Design review of a nanobody against Peptidase M15

The nanobody covered a patch of bacterial Peptidase M15 where helices and adjoining loops set acidic side chains beside hydrophobic ones. All structures and binding outcomes here were computer predictions, not measurements.

Target sequence: MATRISEHFLREEFACNHCGELPYDPPRQLLEILEDLRAEFDSPVIITSGYRCPIHNRNVGGVKHSRHLEGDAADVKVKGVDPHDVYVFLDQRVGSLGGVGKYNSFTHVDTRGARARW

Starting nanobody: QVQLVESGGGLVQAGGSLRLSCAASGITLSGAQTGWYRQAPGKERELVAGISIVVNIPYYADSVKGRFTISRDNAKNTVYLQMNSLKPEDTAVYYCAAREGLRDKRKYWGQGTQVTVSS

Folding the sequences together gives this model.
């Protein structure tokens, strides 16, 4: 069942890609960041990975303390926007609220409560 | 009160160039998310190019990267789309659009200008 949890996002978009579970709703703070990202580029934001169960996190090579295990992280793409440009916006928007990571095909964002960049 | 007026469209042969302009009144484009969108017959309106609001980064649809350039003249309150190496697939009505802030839900659209690329 699709459950809308913000203007442009459904709850199930954040469920584990392996098991389909989502033990925690994404934090409001994360959803606000993602809505601002959508507005920044006026283009759909695709959640490629949200919560990861321990099995899935291991299978994709995630670190032991991955924020995806805590459910306050998302790997994202923005339609028509280079992951580097997504990173530039998220780096500024997130500030000390969390982590932002640059990858070749997506950008990682989380609300861990402390600045982290990679 | 807000107006976006596109100009510069027309008929051009494949390989040619056009420059579209979008003059704005009632809204300051330097503080807005601005962009060019296009709609071909039978297709959904799609992003062509934009300038983001907070970080002011130009960004482009994959189909136009390297051929189109978006720019803004803040003194003239005008956004441009330079279209080079035009292809028949670029044929569409091109629309200028703007939104003043991240949280502002009101988006303003121009009337559109036709671009036709003949082979």
């Amino acid at each position: 069942m699709a459950t809308r949890i913000s203007e442009h996002f459904l709850r199930e978009e954040f469920a584990c890609n392996h098991c389909g579970e989502l033990p925690y709703d994404p934090p409001r703070q994360l959803l606000e960041i993602l809505e601002d990202l959508r507005a920044e580029f006026d283009s759909p934001v695709i959640i490629t990975s949200g919560y990861r169960c321990p099995i899935h996190n291991r299978n994709v090579g995630g670190v032991k303390h991955s924020r995806h295990l805590e459910g306050d992280a998302a790997d994202v793409k923005v339609k028509g926007v280079d992951p580097h440009d997504v990173y530039v916006f998220l780096d500024q928007r997130v500030g000390s609220l969390g982590g932002v990571g640059k990858y070749n095909s997506f950008t990682h964002v989380d609300t861990r409560g402390a600045r982290a960049r990679w | 009160q807000v107006q976006l007026v596109e100009s510069g469209g027309g008929l051009v042969q494949a390989g040619g160039s056009l420059r579209l302009s979008c003059a704005a009144s009632g809204i300051t484009l330097s503080g807005a998310q601005t962009g060019w969108y296009r709609q071909a017959p039978g297709k959904e309106r799609e992003l062509v190019a934009g300038i983001s609001i907070v970080v002011n980064i130009p960004y482009y649809a994959d189909s136009v990267k390297g051929r189109f350039t978006i720019s803004r003249d803040n003194a003239k309150n005008t956004v441009y789309l330079q279209m080079n190496s035009l292809k028949p697939e670029d044929t569409a009505v091109y629309y200028c659009a703007a939104r003043e802030g991240l949280r502002d839900k009101r988006k303003y659209w121009g009337q559109g200008t036709q671009v036709t690329v003949s082979s």

Numbering runs sequentially along each chain, not by an antibody scheme, and all mutations were in the binder. At the start, its CDR2 surrounded target Glu40 and reached target Phe41, Val81, Asp85, Val88 and Phe89. Its CDR3 lay against target Asp36, Ala39, Glu40 and Asp42.

1. Ile53 to Asn, Tyr59 to Phe, Leu102 to Asp and Lys105 to Phe gave a binder predicted to be far looser than the starting design. No reliable pose emerged. Ile53 and Leu102 had rested against target Glu40, Tyr59 had hydrogen-bonded to the target's Phe41 backbone, and Lys105 had touched target Glu7. Placing Asp102 beside acidic residues was one plausible cause.

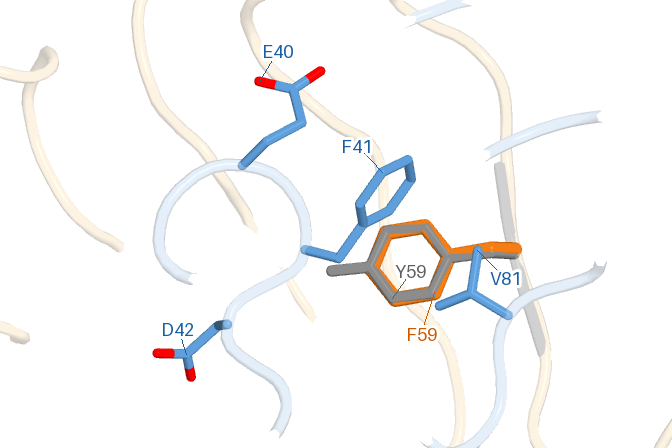
Tyr59 to Phe, overlaid on the earlier pose near target Glu40, Phe41, Asp42 and Val81, with the old side chain gray, the new one orange and target residues blue. Here and below, any dashes link polar atoms that lie close in one sampled model; the description keeps to bonds found in a majority of the models.

2. Tyr59 to Phe with Leu102 to Glu greatly reduced predicted affinity, again leaving no dependable pose. Phenylalanine lacks tyrosine's hydrogen-bonding hydroxyl, while glutamate put negative charge where leucine had met target Asp36, Ala39 and Glu40. Repulsion seemed plausible, though the two effects could not be separated.

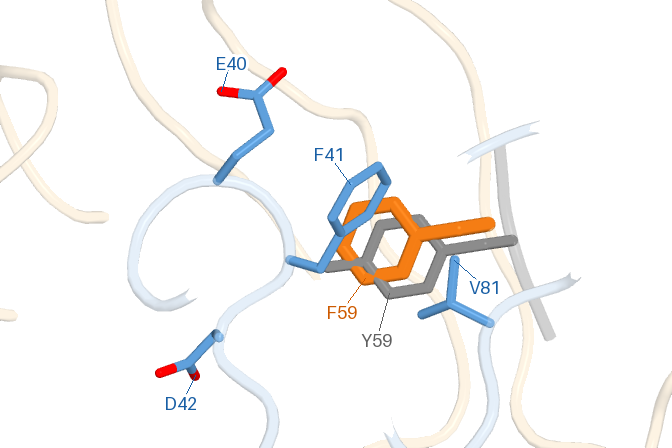
Tyr59 to Phe near target Glu40, Phe41, Asp42 and Val81.

3. Ser52 to Thr, Ile53 to Arg, Val55 to Leu and Arg99 to Phe made a much worse binder in the prediction, with no settled pose. The three CDR2 residues had all hydrogen-bonded to target Glu40, and larger side chains may have crowded that arrangement. Phe99 also could not keep arginine's salt bridge to target Asp42.

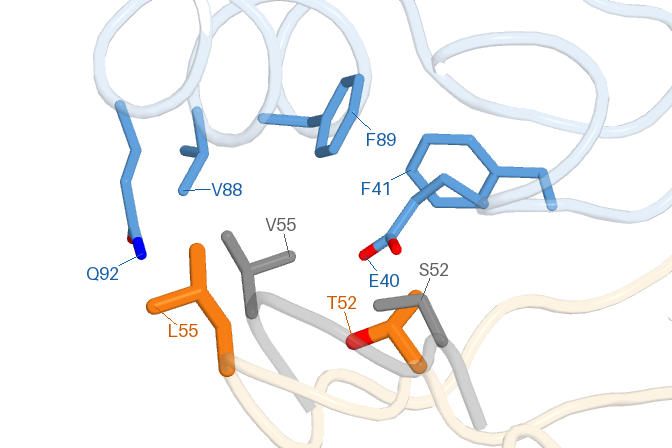
Val55 to Leu and Ser52 to Thr, overlaid on the earlier pose near target Glu40, Phe41, Val88 and Phe89.

4. For Ile53 to Leu with Arg103 to Lys, the computed verdict was favorable, and this mutant became the best design so far. Leu53 still lay against target Glu40, now with a backbone-to-backbone hydrogen bond. Lys103 made no lasting contact, giving up a salt bridge to target Asp36 but escaping the like charge of target Arg93. Elsewhere, binder Lys65 paired with target Asp82 and binder Gln33 reached target Phe41, while the bond from binder Tyr37 to target Asp42 and some CDR2 hydrophobic contacts disappeared. Either mutation could have driven the gain.

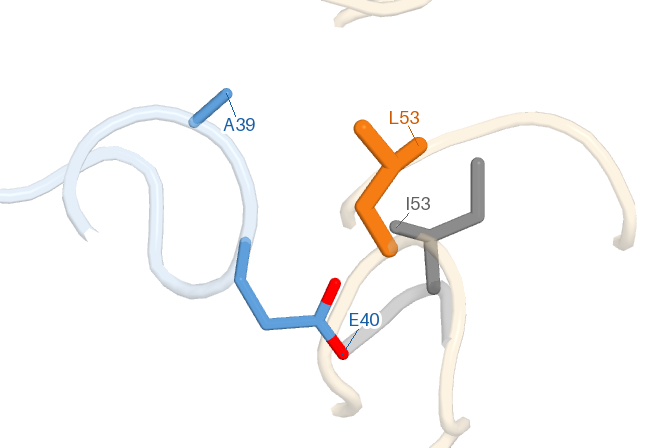
Ile53 to Leu near target Ala39 and Glu40.

5. The mutant with Ser52 to Arg, Leu53 to Ile, Val55 to Trp and Lys107 to Tyr was expected to bind far less tightly than the best design so far. Its placement was uncertain. Arginine and tryptophan were probably too large where Ser52 had met target Glu40 and Val55 target Phe89 and Gln92. Tyr107 also lacked the charge that had paired with target Asp42.

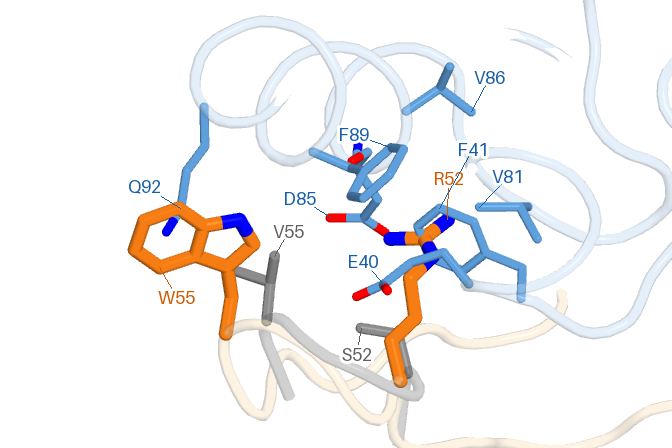
Ser52 to Arg and Val55 to Trp, overlaid on the earlier pose near target Glu40, Phe41, Phe89 and Gln92.

6. Asn56 to Gly with Glu100 to Arg left the binder predicted to be looser. Position 56 only grazed target Glu40 before and after, and neither residue at 100 held a contact. The contacts did not explain the loss.

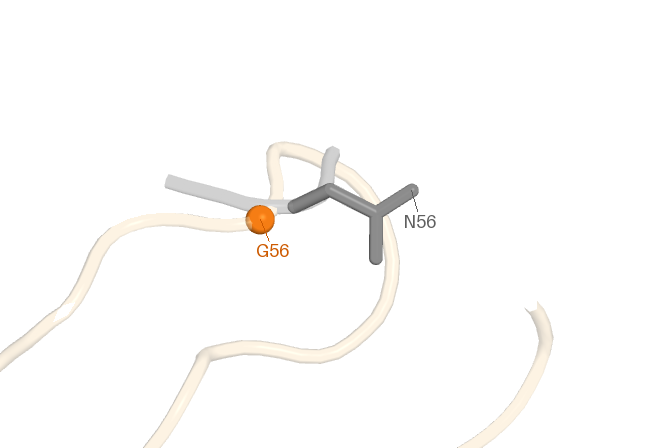
Asn56 to Gly, with no target residue close enough to be drawn.

7. Ser52 to Asn, Leu53 to Tyr, Val55 to Phe and Leu102 to Phe sharply lowered predicted affinity. No convincing pose remained. Every replacement added bulk, in CDR2 around target Glu40 and Phe89 or in CDR3 against target Ala39, which may have prevented a close approach.

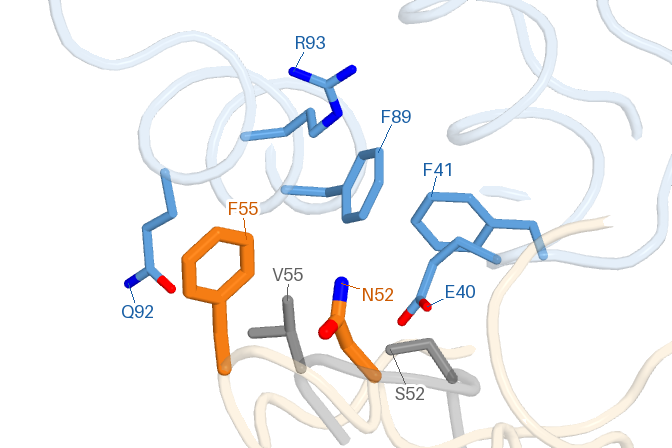
Val55 to Phe and Ser52 to Asn near target Glu40, Phe41, Phe89 and Gln92.

8. Gln33 to Arg with Asn56 to Arg yielded a far worse binder as modelled. In CDR1, Gln33 had leaned on target Phe41 and Asp42, whereas Arg33 formed a salt bridge with Asp42 and a hydrogen bond to the target's Ala39 backbone. Arg56 remained peripheral. Binder Asp104 came near the like charge of target Glu7, but the contacts hardly explained so large a drop. A new salt bridge did not guarantee a better prediction.

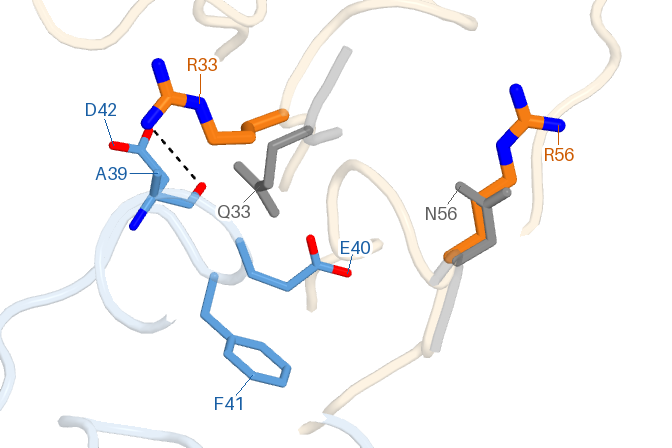
Gln33 to Arg and Asn56 to Arg near target Ala39, Glu40, Phe41 and Asp42.

9. For Ser52 to Gly, Val54 to Gly, Ile57 to Leu and Leu102 to Arg, the predicted verdict was strongly unfavorable, with no trustworthy pose. Gly52 removed a hydroxyl at target Glu40, and the glycines may have loosened the loop that bonded to it. Leu57 reshaped a contact with target Phe41, Val88 and Phe89, and Arg102 put charge against target Ala39.

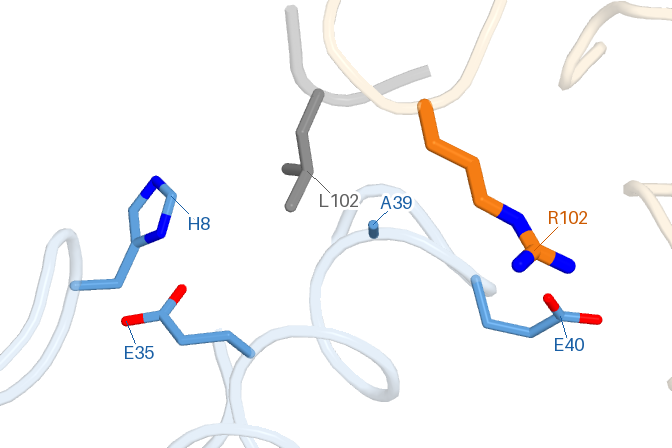
Leu102 to Arg, overlaid on the earlier pose near target His8, Glu35, Ala39 and Glu40.

10. The mutant with Val55 to Asn and Ile57 to Asn was expected to bind much less tightly, and its pose was unresolved. Together the original side chains had covered target Phe41, Val88 and Phe89. Polar amides are costly to bury against such a surface, so lost hydrophobic packing was the likely cause.

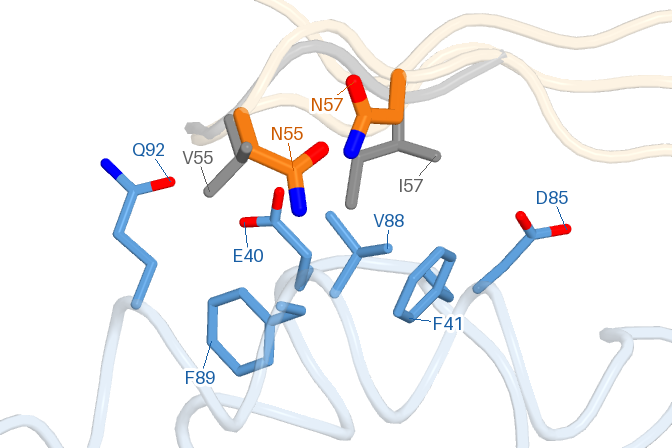
Val55 to Asn and Ile57 to Asn, overlaid on the earlier pose near target Phe41, Asp85, Val88 and Phe89.

11. Ser52 to Asp, Val55 to Ala, Ile57 to Gly and Tyr59 to Val produced a binder predicted to be far looser. It found no reliable position. Asp52 would have faced the like charge of target Glu40, and the smaller side chains offered less cover for target Phe41, Val81 and Phe89.

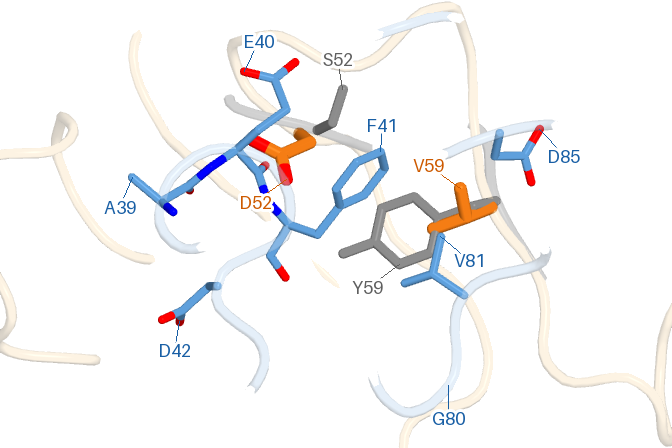
Ser52 to Asp and Tyr59 to Val, overlaid on the earlier pose near target Glu40, Phe41 and Val81.

12. Asn56 to Gly, Pro58 to Ala, Tyr59 to Val and Lys103 to Arg enhanced predicted affinity, making this the best design so far. The pose shifted. Arg103 formed salt bridges with target Glu32 and Asp36 and lay along Glu35 and Ala39, where lysine had held nothing. Val59 kept contact with target Phe41 and Val81 without tyrosine's hydrogen bond. Gly56 stayed marginal, and Ala58 lost proline's faint touch on target Asp85. Binder Gln33 traded packing for hydrogen bonds to the target's Ala39 and Glu40 backbone, and binder Tyr37 regained target Asp42, though Leu53 lost its backbone-to-backbone bond. Arginine's new partners plausibly helped, but no mutation was isolated.

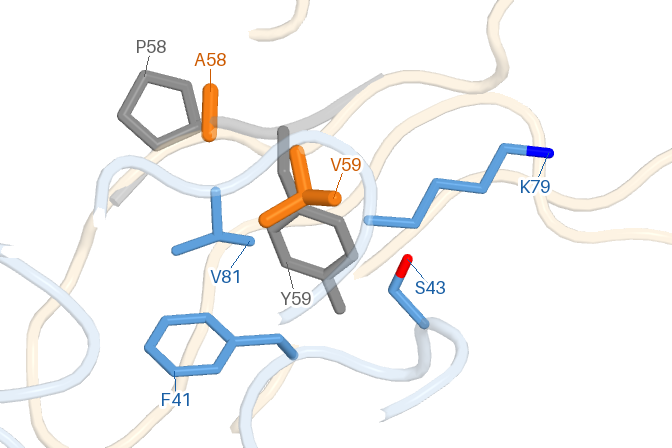
Tyr59 to Val and Pro58 to Ala near target Phe41, Ser43, Lys79 and Val81, with the old binder overlaid on the new pose.

13. Gln33 to Met, Leu53 to His, Val55 to Tyr and Val59 to Met made a much worse predicted binder. No credible pose was found. Methionine could not replace the glutamine amide at the target's Ala39 and Glu40 backbone, and tyrosine may have overfilled valine's place among target Phe41, Asp85, Val88 and Phe89.

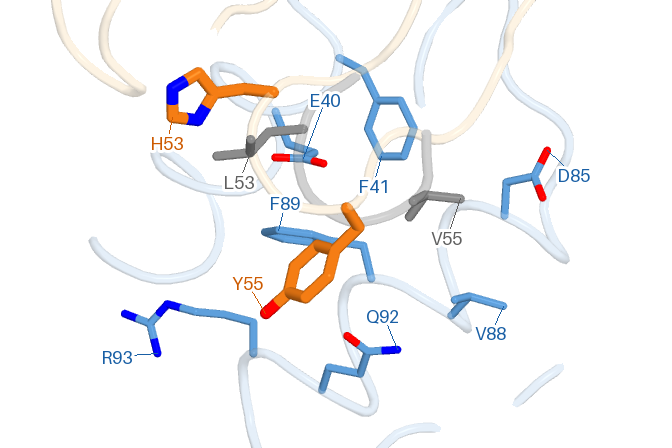
Val55 to Tyr and Leu53 to His near target Glu40, Phe41, Val88 and Phe89.

14. For Leu53 to Gly with Leu102 to Tyr, the modelled verdict was heavily unfavorable. Gly53 kept the backbone hydrogen bond to target Glu40, and Tyr102 kept leucine's contacts while reaching target Arg93. However, binder Arg103 lost target Glu32 and Glu35 and approached Arg93, and binder Val55 lost target Val88. The larger ring may have displaced its neighbor, although glycine's flexibility could also have mattered.

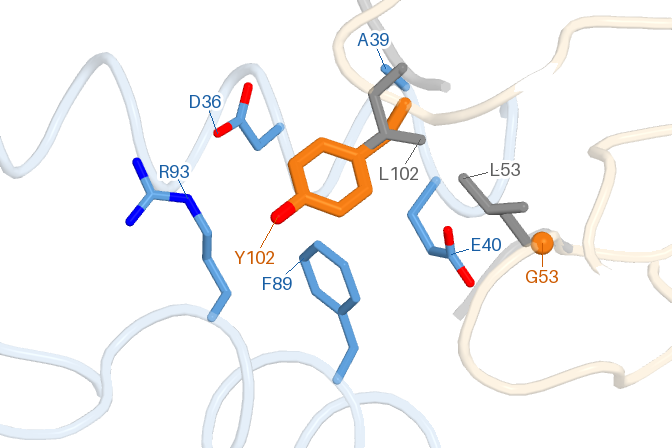
Leu102 to Tyr and Leu53 to Gly near target Asp36, Glu40, Phe89 and Arg93.

15. The mutant with Ser52 to Thr, Leu53 to Ile, Gly56 to Met and Ile57 to Asp was expected to bind far more weakly, and had no dependable pose. Asp57 put a carboxylate where isoleucine had met target Phe41 and Asp85, probably suiting neither. Branching at 52 and 53 may also have disturbed the hold on target Glu40.

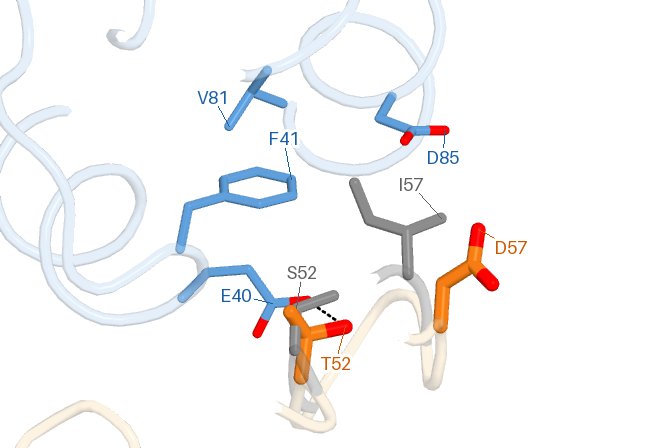
Ser52 to Thr and Ile57 to Asp near target Glu40, Phe41, Val81 and Asp85.

16. Val55 to Pro, Ala58 to Pro, Val59 to Tyr and Lys105 to Arg left the binder predicted to be much looser, without a clear pose. Pro58 and Tyr59 had been tolerated earlier, and Lys105 held no contact. Suspicion therefore fell on Pro55, which lacks the backbone NH that valine probably offered target Glu40.

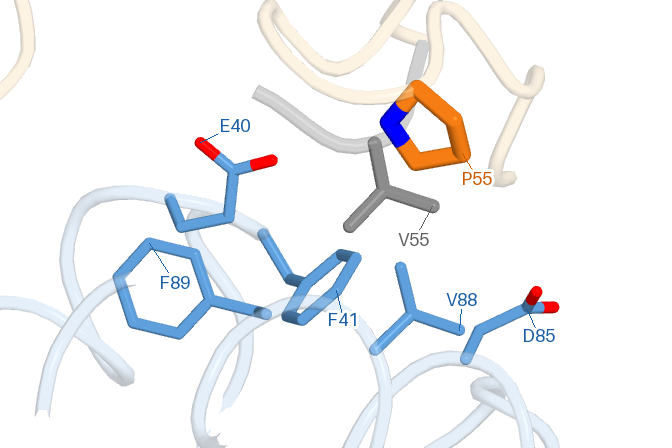
Val55 to Pro, overlaid on the earlier pose near target Glu40, Phe41, Val88 and Phe89.

17. Gln33 to Leu, Ser52 to His, Leu53 to Phe and Gly56 to Ser greatly reduced computed affinity. The binder could not be reliably placed. Leu33 had no polar group for the target backbone, and rings at 52 and 53 probably crowded target Glu40.

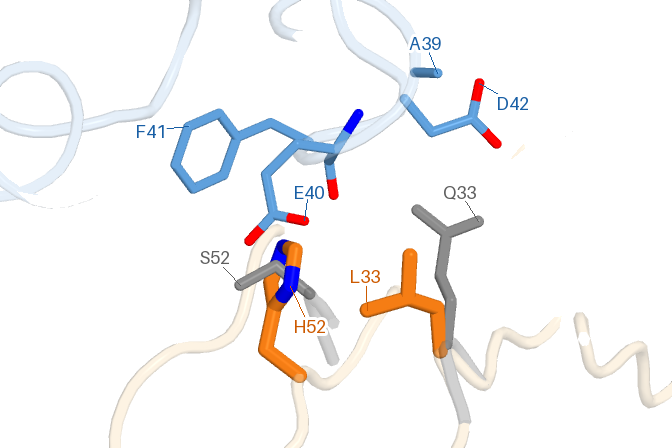
Gln33 to Leu and Ser52 to His, overlaid on the earlier pose near target Ala39, Glu40, Phe41 and Asp42.

18. Leu53 to Ile with Val54 to Ile gave a worse binder in the prediction. Both kept their backbone bonds to target Glu40, and Ile54 still met target Phe89. Yet binder Gln33 lost its hydrogen bonds, binder Asp62 lost its salt bridge to target Lys79, and binder Arg103 neared target Arg93. These conservative changes may have nudged the whole binder.

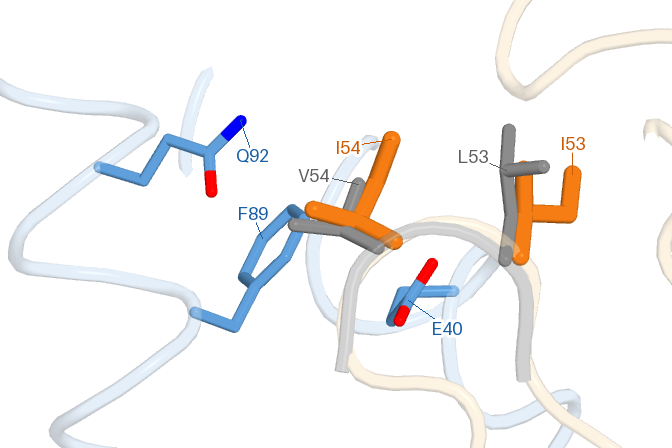
Val54 to Ile and Leu53 to Ile near target Glu40, Phe89 and Gln92.

19. For Ser52 to Asn with Leu102 to Pro, the predicted verdict was very unfavorable, and no firm pose emerged. Asparagine may have fitted poorly in serine's place at target Glu40 and Phe41. Proline would have constrained CDR3 and lacked leucine's reach across target Asp36, Ala39, Glu40 and Phe89.

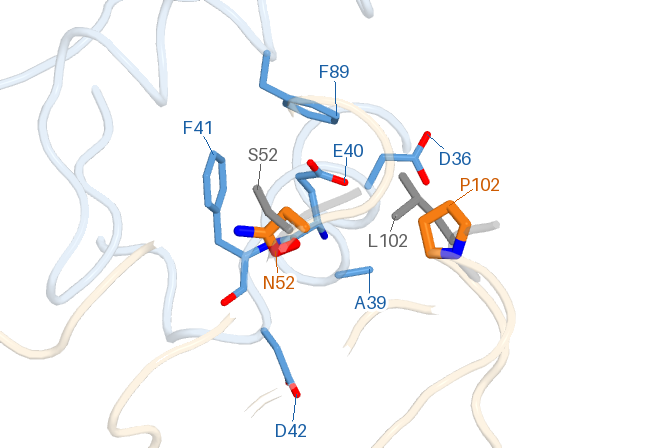
Leu102 to Pro and Ser52 to Asn near target Asp36, Ala39, Glu40, Phe41 and Phe89.

Mutant 12 was the best overall, predicted to bind far better than the start and with a confidently modelled interface. It carried Ile53 to Leu, Asn56 to Gly, Pro58 to Ala and Tyr59 to Val, with the original Arg103 restored.

Final nanobody: QVQLVESGGGLVQAGGSLRLSCAASGITLSGAQTGWYRQAPGKERELVAGISLVVGIAVYADSVKGRFTISRDNAKNTVYLQMNSLKPEDTAVYYCAAREGLRDKRKYWGQGTQVTVSS

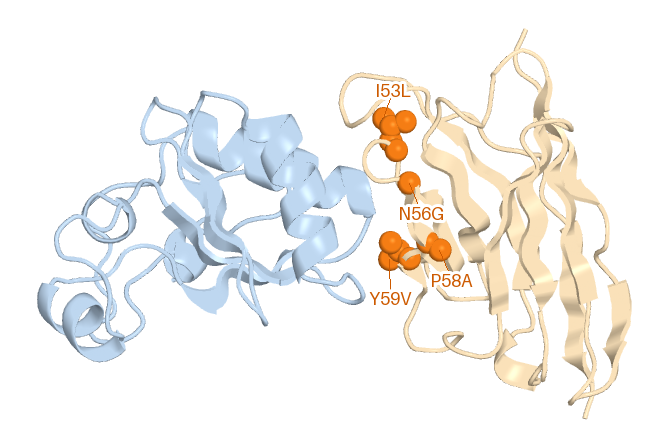
The final complex, with the target pale blue, the binder pale orange and side chains differing from the start as orange spheres.

No mutation was tested alone, so the preferences remained inferences. The predictions favored a CDR2 that held target Glu40 through a small hydroxyl at Ser52 and the backbone of Leu53, Val54 and Val55. They favored modest aliphatic side chains at binder positions 54, 55, 57 and 59 over target Phe41, Val81, Val88 and Phe89, and Leu102 across target Ala39 and Glu40. Around that core, binder Gln33 bonded to the target backbone, binder Tyr37 and Leu47 met target Asp42, and binder Asp62 paired with target Lys79. Binder Arg103 was best placed toward target Glu32 and Asp36, away from Arg93. The predictions argued against replacing Ser52, Val55, Ile57 or Leu102, especially with acidic residues at 52, 57 or 102, polar ones at 55 or 57, and aromatic rings or proline at 55 or 102.